The starting design is a nanobody that sits against a helical stretch near the C-terminal end of its target, a magnesium transporter MgtE N-terminal domain-containing protein from Bacillus thuringiensis.

Target sequence: VHELIKNKSYDIAMEMKGFQHKDQISLIKCFPTEKGAKILSYITPEEQYNICTNLPVDKGGELLARQSIDDLVDVILSIHPLQAEKLIQLLS

Starting nanobody: QVQLVESGGGLVQAGGSLRLSCAASGFTSPIFITAWYRQAPGKEREWVAAIEGKGGEAKYADSVKGRFTISRDNAKNTVYLQMNSLKPEDTAVYYCYVLSRRAYWGQGTQVTVSA

Co-folded model of the target and the binder:
Amino acid sequence: VHELIKNKSYDIAMEMKGFQHKDQISLIKCFPTEKGAKILSYITPEEQYNICTNLPVDKGGELLARQSIDDLVDVILSIHPLQAEKLIQLLS
Amino acid sequence: QVQLVESGGGLVQAGGSLRLSCAASGFTSPIFITAWYRQAPGKEREWVAAIEGKGGEAKYADSVKGRFTISRDNAKNTVYLQMNSLKPEDTAVYYCYVLSRRAYWGQGTQVTVSA
């Protein structure tokens, strides 16, 4: 059984998988950072990379900063190492 | 200057064991991940195992779970990959990878598993 808030973020993530990348980015921009980060936790690491690195630098960094270390490690290990380097640079 | 020094590769028969080492030095920024990748001839480089920078949880590719163990010695700033029950399919160049402010790669060490 899922909580309503968790289900809403999960449902948004599932719907967004059918969007083109530019529309996924636009959608995430519209949410507060905390909600956006929760939605991102349900999508694939490659999609997370594409969204975070195509947002304004401070927004992408804020979203990544909301991830737990364990979740961030999962993303970093699932993408190409050069992409991982770019992703980490958003946190500095 | 950042240095990654790999050792422990070699030739071993199927069913055997090897332990790889990656000694890291010269890092001035936090290390987020230390990992092992491998690349077999004609294939893309693939992730094998990883450990969080301060010795957090270890993670493994499905193909090596239960056979490989990654560990960290914080005093020596060294990460190990214990490889047991080796198979010919494990034959590859194994690369140490460290993610900090940048990605750093070792030069690789050859592991060859004969049938």

Numbering runs sequentially along each chain, without an antibody numbering scheme. Residues named here from 69 to 92 belong to the target, and all others to the binder. The structures and binding effects are model predictions, so experiments might tell a different story.

From CDR1, Phe32 touches the target's Ile88, and Ile33 lies against Val73, Ile76 and Leu77. In CDR2, Ala50 meets Leu77, Glu52 meets Ile69 and Val73, and Lys59 forms a salt bridge with Asp74, while Glu52 and Glu57 both sit near the like-charged Asp70. In CDR3, Leu99 rests among Ile76, Ala84, Glu85 and Ile88, and Arg102 pairs with Glu85. Tyr97 joins the framework's Tyr37 and Trp105 around Pro81, and framework Trp47 covers Leu77. Each variant is built on and compared with the best design so far, called the reference.

The double swap I33H/R102K is predicted to be deleterious. The variant cannot be placed reliably on the target, so only the old contacts offer clues. Histidine brings a polar ring to the hydrophobic patch of Val73, Ile76 and Leu77, while lysine keeps the charge of Arg102 but offers Glu85 a different geometry. Either could be responsible, and the starting design remains the reference.

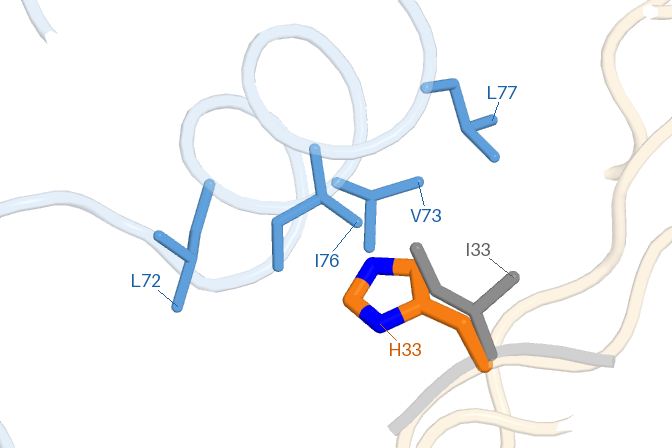
I33H laid onto the earlier design's pose near the target's Val73, Ile76 and Leu77, with the old side chain gray, the new one orange and target residues blue. Each close-up shows one of several predicted models, with close polar atoms joined by dashes; the description keeps to bonds found in a majority of the models.

A103N, in CDR3, gives a predicted gain. Alanine only grazes the target's Pro81 and Glu85. Asparagine lies against both, hydrogen bonds to the backbone of Pro81 and makes a backbone hydrogen bond to Glu85; elsewhere, Phe32 reaches Leu91. A short amide side chain seems well suited to the polar groups available here. Asn103 is carried forward.

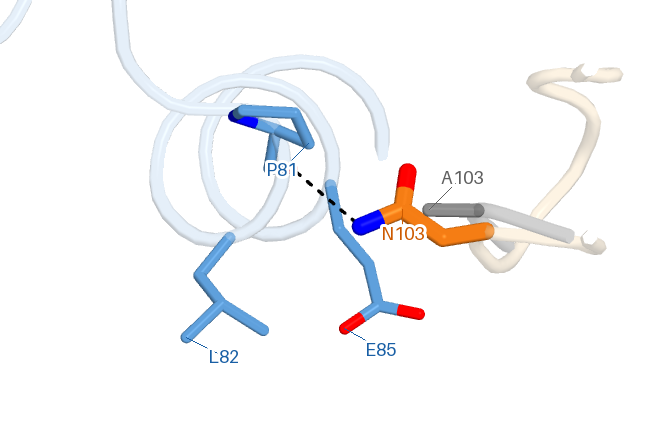
A103N beside the target's Pro81, Leu82 and Glu85.

With R101F, also in CDR3, the modelled interaction gets much weaker. Arg101 makes a backbone hydrogen bond to the target's Gln89, which phenylalanine could in principle keep, yet the model finds no dependable binding mode. The contacts do not explain this loss, and arginine stays.

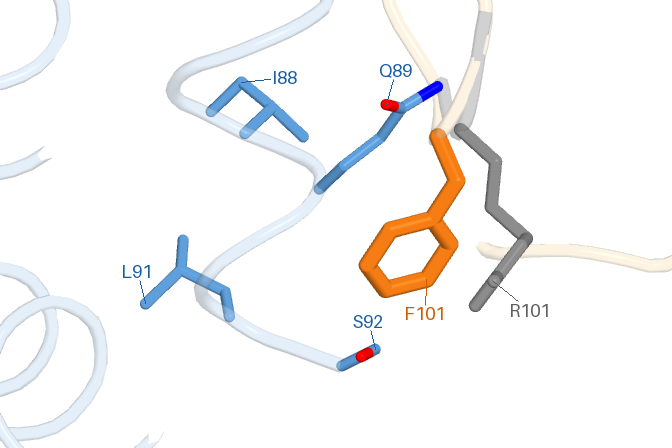
R101F superimposed on the earlier pose, with the target's Ile88, Gln89, Leu91 and Ser92.

I33L is predicted to stabilize the complex. In the reference, Ile33 touches the target's Ile76 and Leu77, whereas leucine touches Val73 and Leu77. The neighbors adjust: Phe32 trades Leu91 for Leu72 and Val73, Trp47 gains a hydrogen bond to the backbone of Leu77, and Leu99 loses Ala84. Moving the side chain's branch point preserves its hydrophobicity and may let the surfaces settle together better. Leu33 joins the reference.

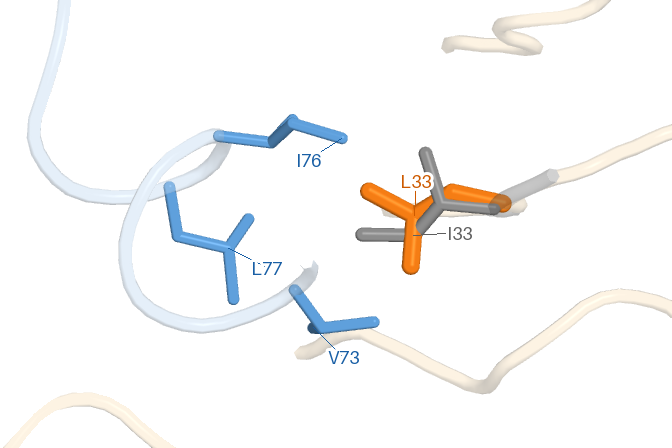
I33L against the target's Val73, Ile76 and Leu77.

Next door, F32L produces a large predicted loss. The ring of Phe32 spans the target's Leu72, Val73, Ile76 and Ile88, and with leucine the binder's position becomes uncertain. Leucine is hydrophobic too, but it is smaller and lacks a flat face, so it probably covers this surface less well. Phe32 is kept.

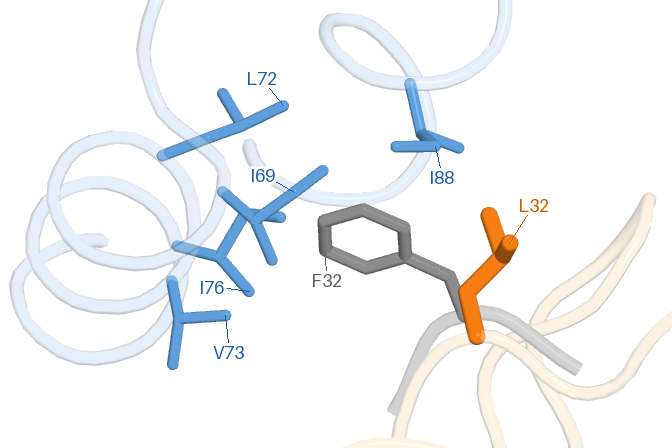
F32L overlaid on the earlier pose, among the target's Ile69, Leu72, Val73, Ile76 and Ile88.

The variant carrying E57I, in CDR2, is predicted to bind more tightly. Glutamate holds a negative charge close to the target's Asp70. Isoleucine removes that charge and makes contact with Ile69 and Asp70, while Leu99 regains Ala84. Relief of repulsion and added packing probably both contribute. The reference now carries I33L/E57I/A103N.

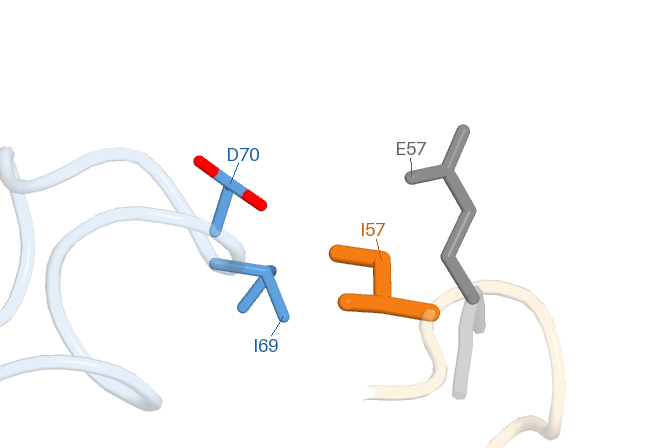
E57I next to the target's Ile69 and Asp70.

On this background, R101F is predicted to be neutral. Arginine's hydrogen bond to the target's Ser92 gives way to ring contacts with Ile88, Leu91 and Ser92, and the backbone bond to Gln89 survives. Leu33 picks up Ile76, but Phe32 leaves Leu72 and Val73, so gains and losses may cancel. The swap is not adopted, though the contrast with its earlier result shows how much a prediction can depend on the surrounding sequence.

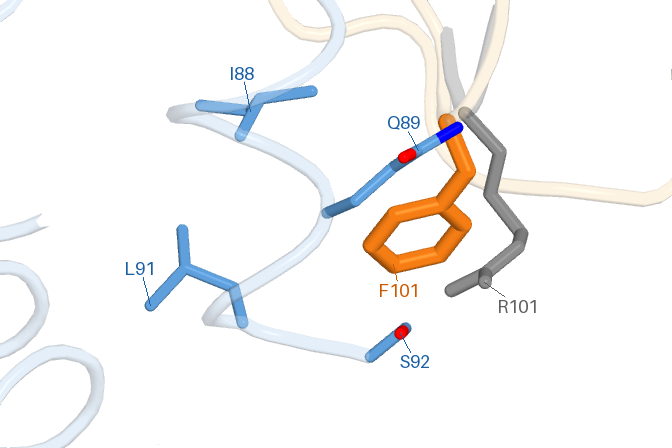
R101F with the target's Ile88, Gln89, Leu91 and Ser92.

K59F is predicted to destabilize the complex severely. The reference's Lys59 does two jobs: its amino group forms salt bridges with the target's Asp70 and Asp74, and its carbon chain lies along Val73 and Leu77. Phenylalanine could supply only the nonpolar part, which may be why no reliable complex emerges. Lysine is retained.

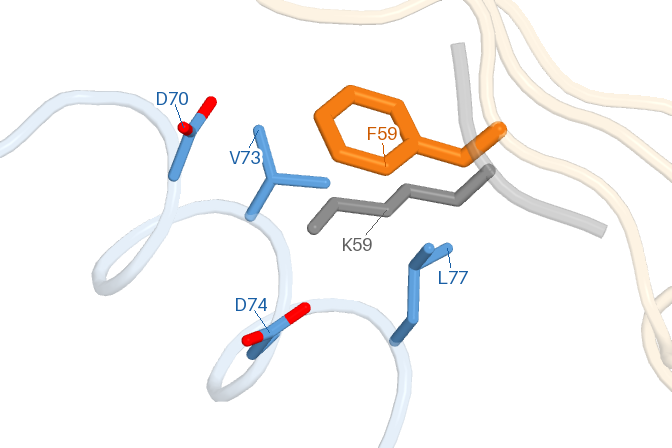
K59F near the target's Asp70, Val73, Asp74 and Leu77.

For L99F, the predicted loss is large. Leu99 fits among the target's Ile76, Ala84 and Ile88, and the phenylalanine variant has no well-defined placement. The ring may be too bulky or the wrong shape for that space, so the reference keeps leucine.

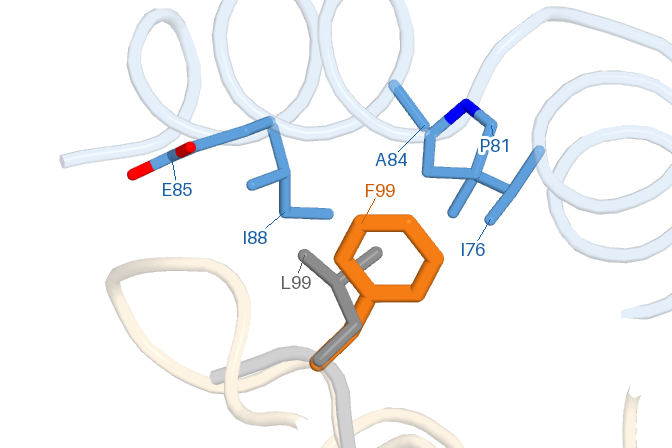
L99F among the target's Ile76, Pro81, Ala84, Glu85 and Ile88.

The pair F32Y/K59Y is predicted to be strongly deleterious and is set aside. The model cannot settle on a binding mode. One swap adds a hydroxyl to a ring that faces the target's nonpolar Leu72, Val73 and Ile88, and the other removes the charge that pairs with Asp70 and Asp74. The result agrees with K59F, but it cannot tell us whether Tyr32 alone would be tolerated.

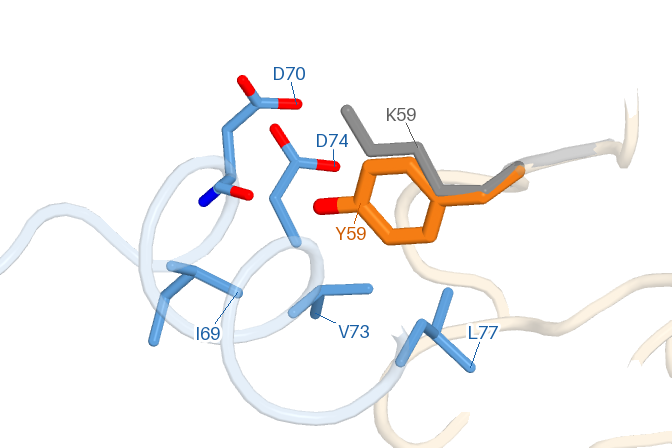
K59Y mapped onto the earlier pose, with the target's Ile69, Asp70, Val73, Asp74 and Leu77.

F32L, now made with Ile57 present, is again predicted to bind much more weakly. This time there is a structure to inspect. Where phenylalanine meets the target's Leu72, Val73 and Ile88, leucine merely brushes Ile69 and Ile88. Ile57 also loses Ile69 and Leu99 loses Ala84, suggesting that the ring helps seat the other loops. Phe32 stays.

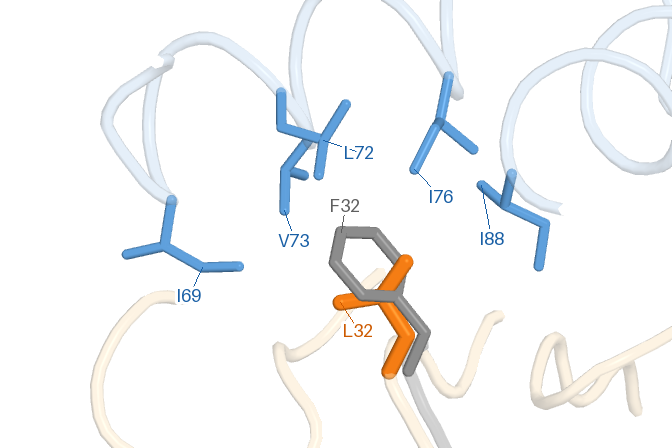
F32L beside the target's Ile69, Leu72, Val73, Ile76 and Ile88.

Y97D makes the modelled interaction far weaker. Tyr97 rests against the target's Pro81, a common and favorable pairing of aromatic and proline rings. Aspartate replaces that broad surface with a short, charged group that is costly to bury, a plausible reason why the binder can no longer be positioned with confidence. The reference is unchanged.

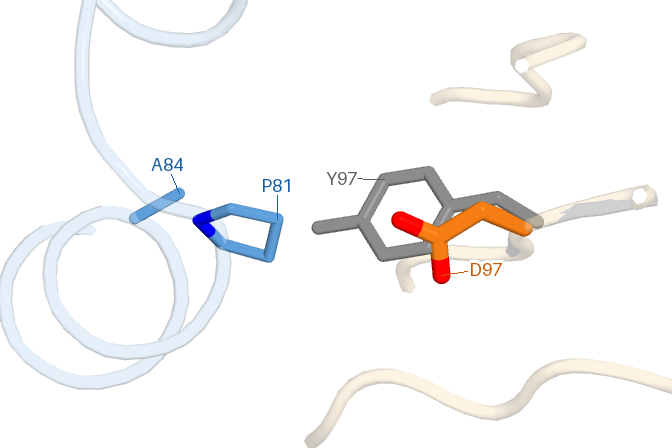
Y97D laid over the earlier pose, near the target's Pro81 and Ala84.

R101T brings a predicted loss. Threonine keeps the backbone hydrogen bond to the target's Gln89 but lacks arginine's bond to Ser92. Unlike phenylalanine on the same background, it adds no packing in exchange, perhaps because it is too short. Arg101 remains.

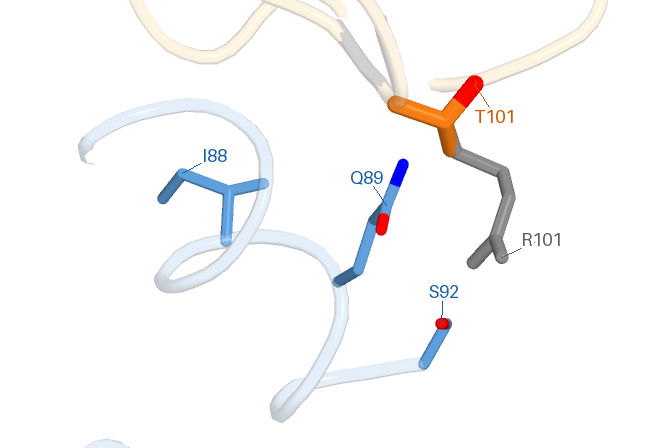
R101T facing the target's Ile88, Gln89 and Ser92.

Together, F32L/I57Y are predicted to destabilize the complex greatly. Leu32 keeps only the target's Ile88. Tyr57 leaves Ile69, touches Asp70 and Val73 and hydrogen bonds to Asp74, while Leu33 gains Ile76. However, Lys59 loses Val73 and its salt bridge to Asp70, and Leu99 loses Ala84. Tyrosine may be crowding the lysine, but F32L alone already gives a large predicted loss, so the tyrosine's own effect is unclear. Neither swap is kept.

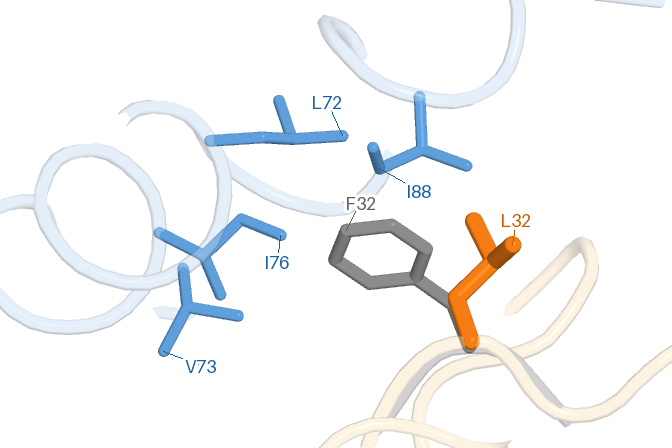
F32L, from the double swap, with the target's Leu72, Val73, Ile76 and Ile88.

L99G is predicted to be highly deleterious. Glycine removes the side chain that contacts the target's Ile76, Ala84 and Ile88, and no trustworthy arrangement of the complex is found. An unfilled space and a more flexible CDR3 are both likely costs. Leucine stays in place.

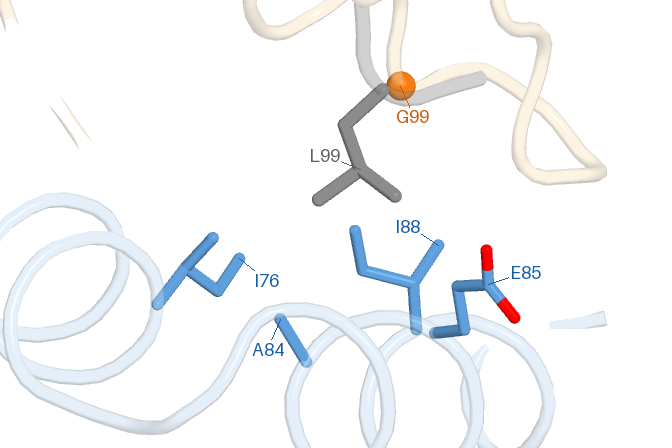
L99G by the target's Ile76, Ala84, Glu85 and Ile88.

With Y97M, the binder is predicted to bind more weakly. Methionine holds no consistent contact with the target, so the ring's contact with Pro81 is gone, and Asn103 also stops packing against Glu85. The predicted penalty is milder than for aspartate, suggesting that nonpolar character helps but does not replace an aromatic face. Tyr97 is retained.

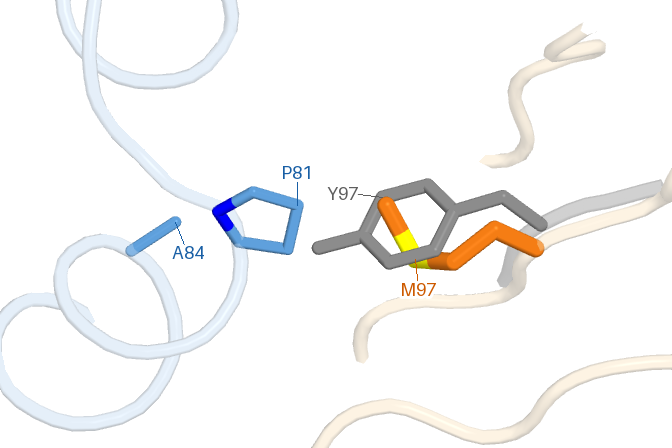
Y97M near the target's Pro81 and Ala84.

A large predicted loss follows F32G/R102N. The binder's placement is unresolved. Glycine strips away the ring that meets the target's Leu72, Val73 and Ile88, whereas Arg102 by now only skims Glu85 and Gln89. That makes position 32 the likelier cause, although the pair does not isolate it. The reference stands.

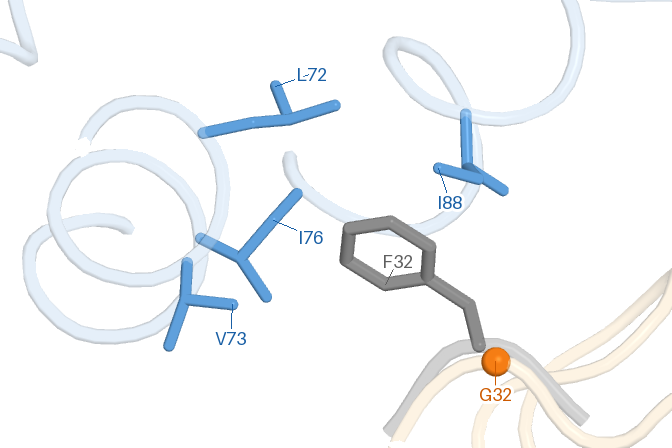
F32G superimposed on the earlier pose, with the target's Leu72, Val73, Ile76 and Ile88.

Under L99M, the modelled interaction weakens sharply. Methionine resembles leucine in size and hydrophobicity, yet the model finds no convincing fit to replace Leu99's contacts with the target's Ile76, Ala84 and Ile88. Taken with phenylalanine and glycine, this suggests that the site favors leucine's compact, branched shape. Leu99 is kept.

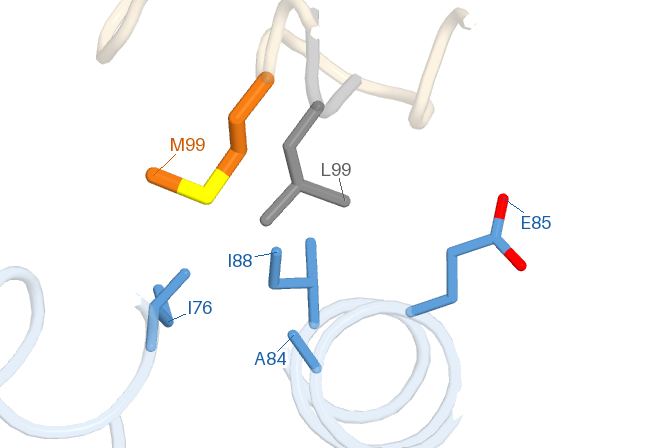
L99M among the target's Ile76, Ala84, Glu85 and Ile88.

The combination A58I/R101F is predicted to be beneficial. Phe101 again exchanges the hydrogen bond to the target's Ser92 for contacts with Ile88, Leu91 and Ser92, keeping the backbone bond to Gln89. Ile57 gains Val73, while Phe32 gives up Leu72 and Val73. Since R101F alone is predicted to be neutral on this reference, Ile58 appears to make the difference, at least alongside Phe101. Neither alanine nor isoleucine at 58 contacts the target steadily, so any effect is presumably indirect, perhaps through the positioning of CDR2. Both swaps are carried forward.

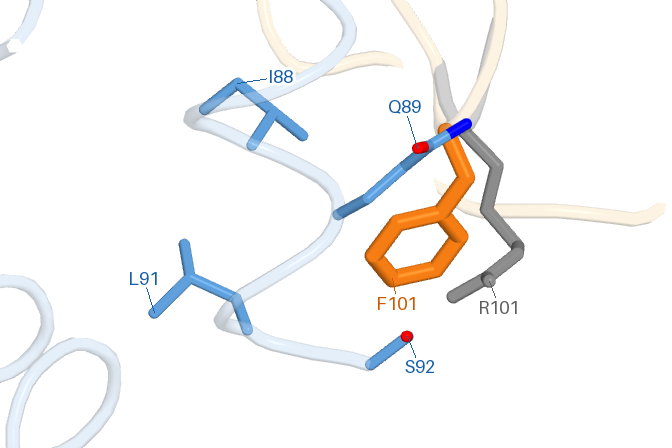
R101F, from the double swap, against the target's Ile88, Gln89, Leu91 and Ser92.

This variant is the best overall. It carries I33L/E57I/A58I/R101F/A103N, has a confidently modelled interface and is predicted to bind far more tightly than the starting design.

Final nanobody: QVQLVESGGGLVQAGGSLRLSCAASGFTSPIFLTAWYRQAPGKEREWVAAIEGKGGIIKYADSVKGRFTISRDNAKNTVYLQMNSLKPEDTAVYYCYVLSFRNYWGQGTQVTVSA

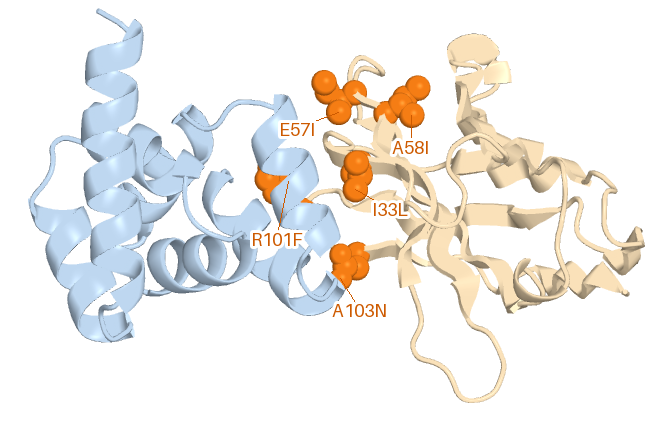
The whole final complex, with the target pale blue, the binder pale orange and the side chains that differ from the start as orange spheres.

For this target, the predictions favor closely fitted hydrophobic side chains along the surface formed by Val73, Ile76, Leu77, Ala84 and Ile88. On the binder, that means phenylalanine at 32 and leucine at 33 and 99, with Trp47 and Ala50 against Leu77. Around the target's Pro81 they favor an aromatic ring at 97, beside Tyr37 and Trp105, and an asparagine at 103 that can hydrogen bond to the backbone. Near the target's Asp70 and Asp74, they favor lysine at 59 and isoleucine over glutamate at 57. Position 101 is more conditional: arginine serves, and phenylalanine comes out ahead only in company with Ile58.

The predictions argue against shrinking the ring at 32, replacing the tyrosine at 97 with a charged or flexible side chain, trading the charge at 59 for a ring, or shortening 101 to threonine. Above all, they warn against treating hydrophobic residues as interchangeable, since at 99 a larger, a smaller and a similarly sized replacement each bring a large predicted loss.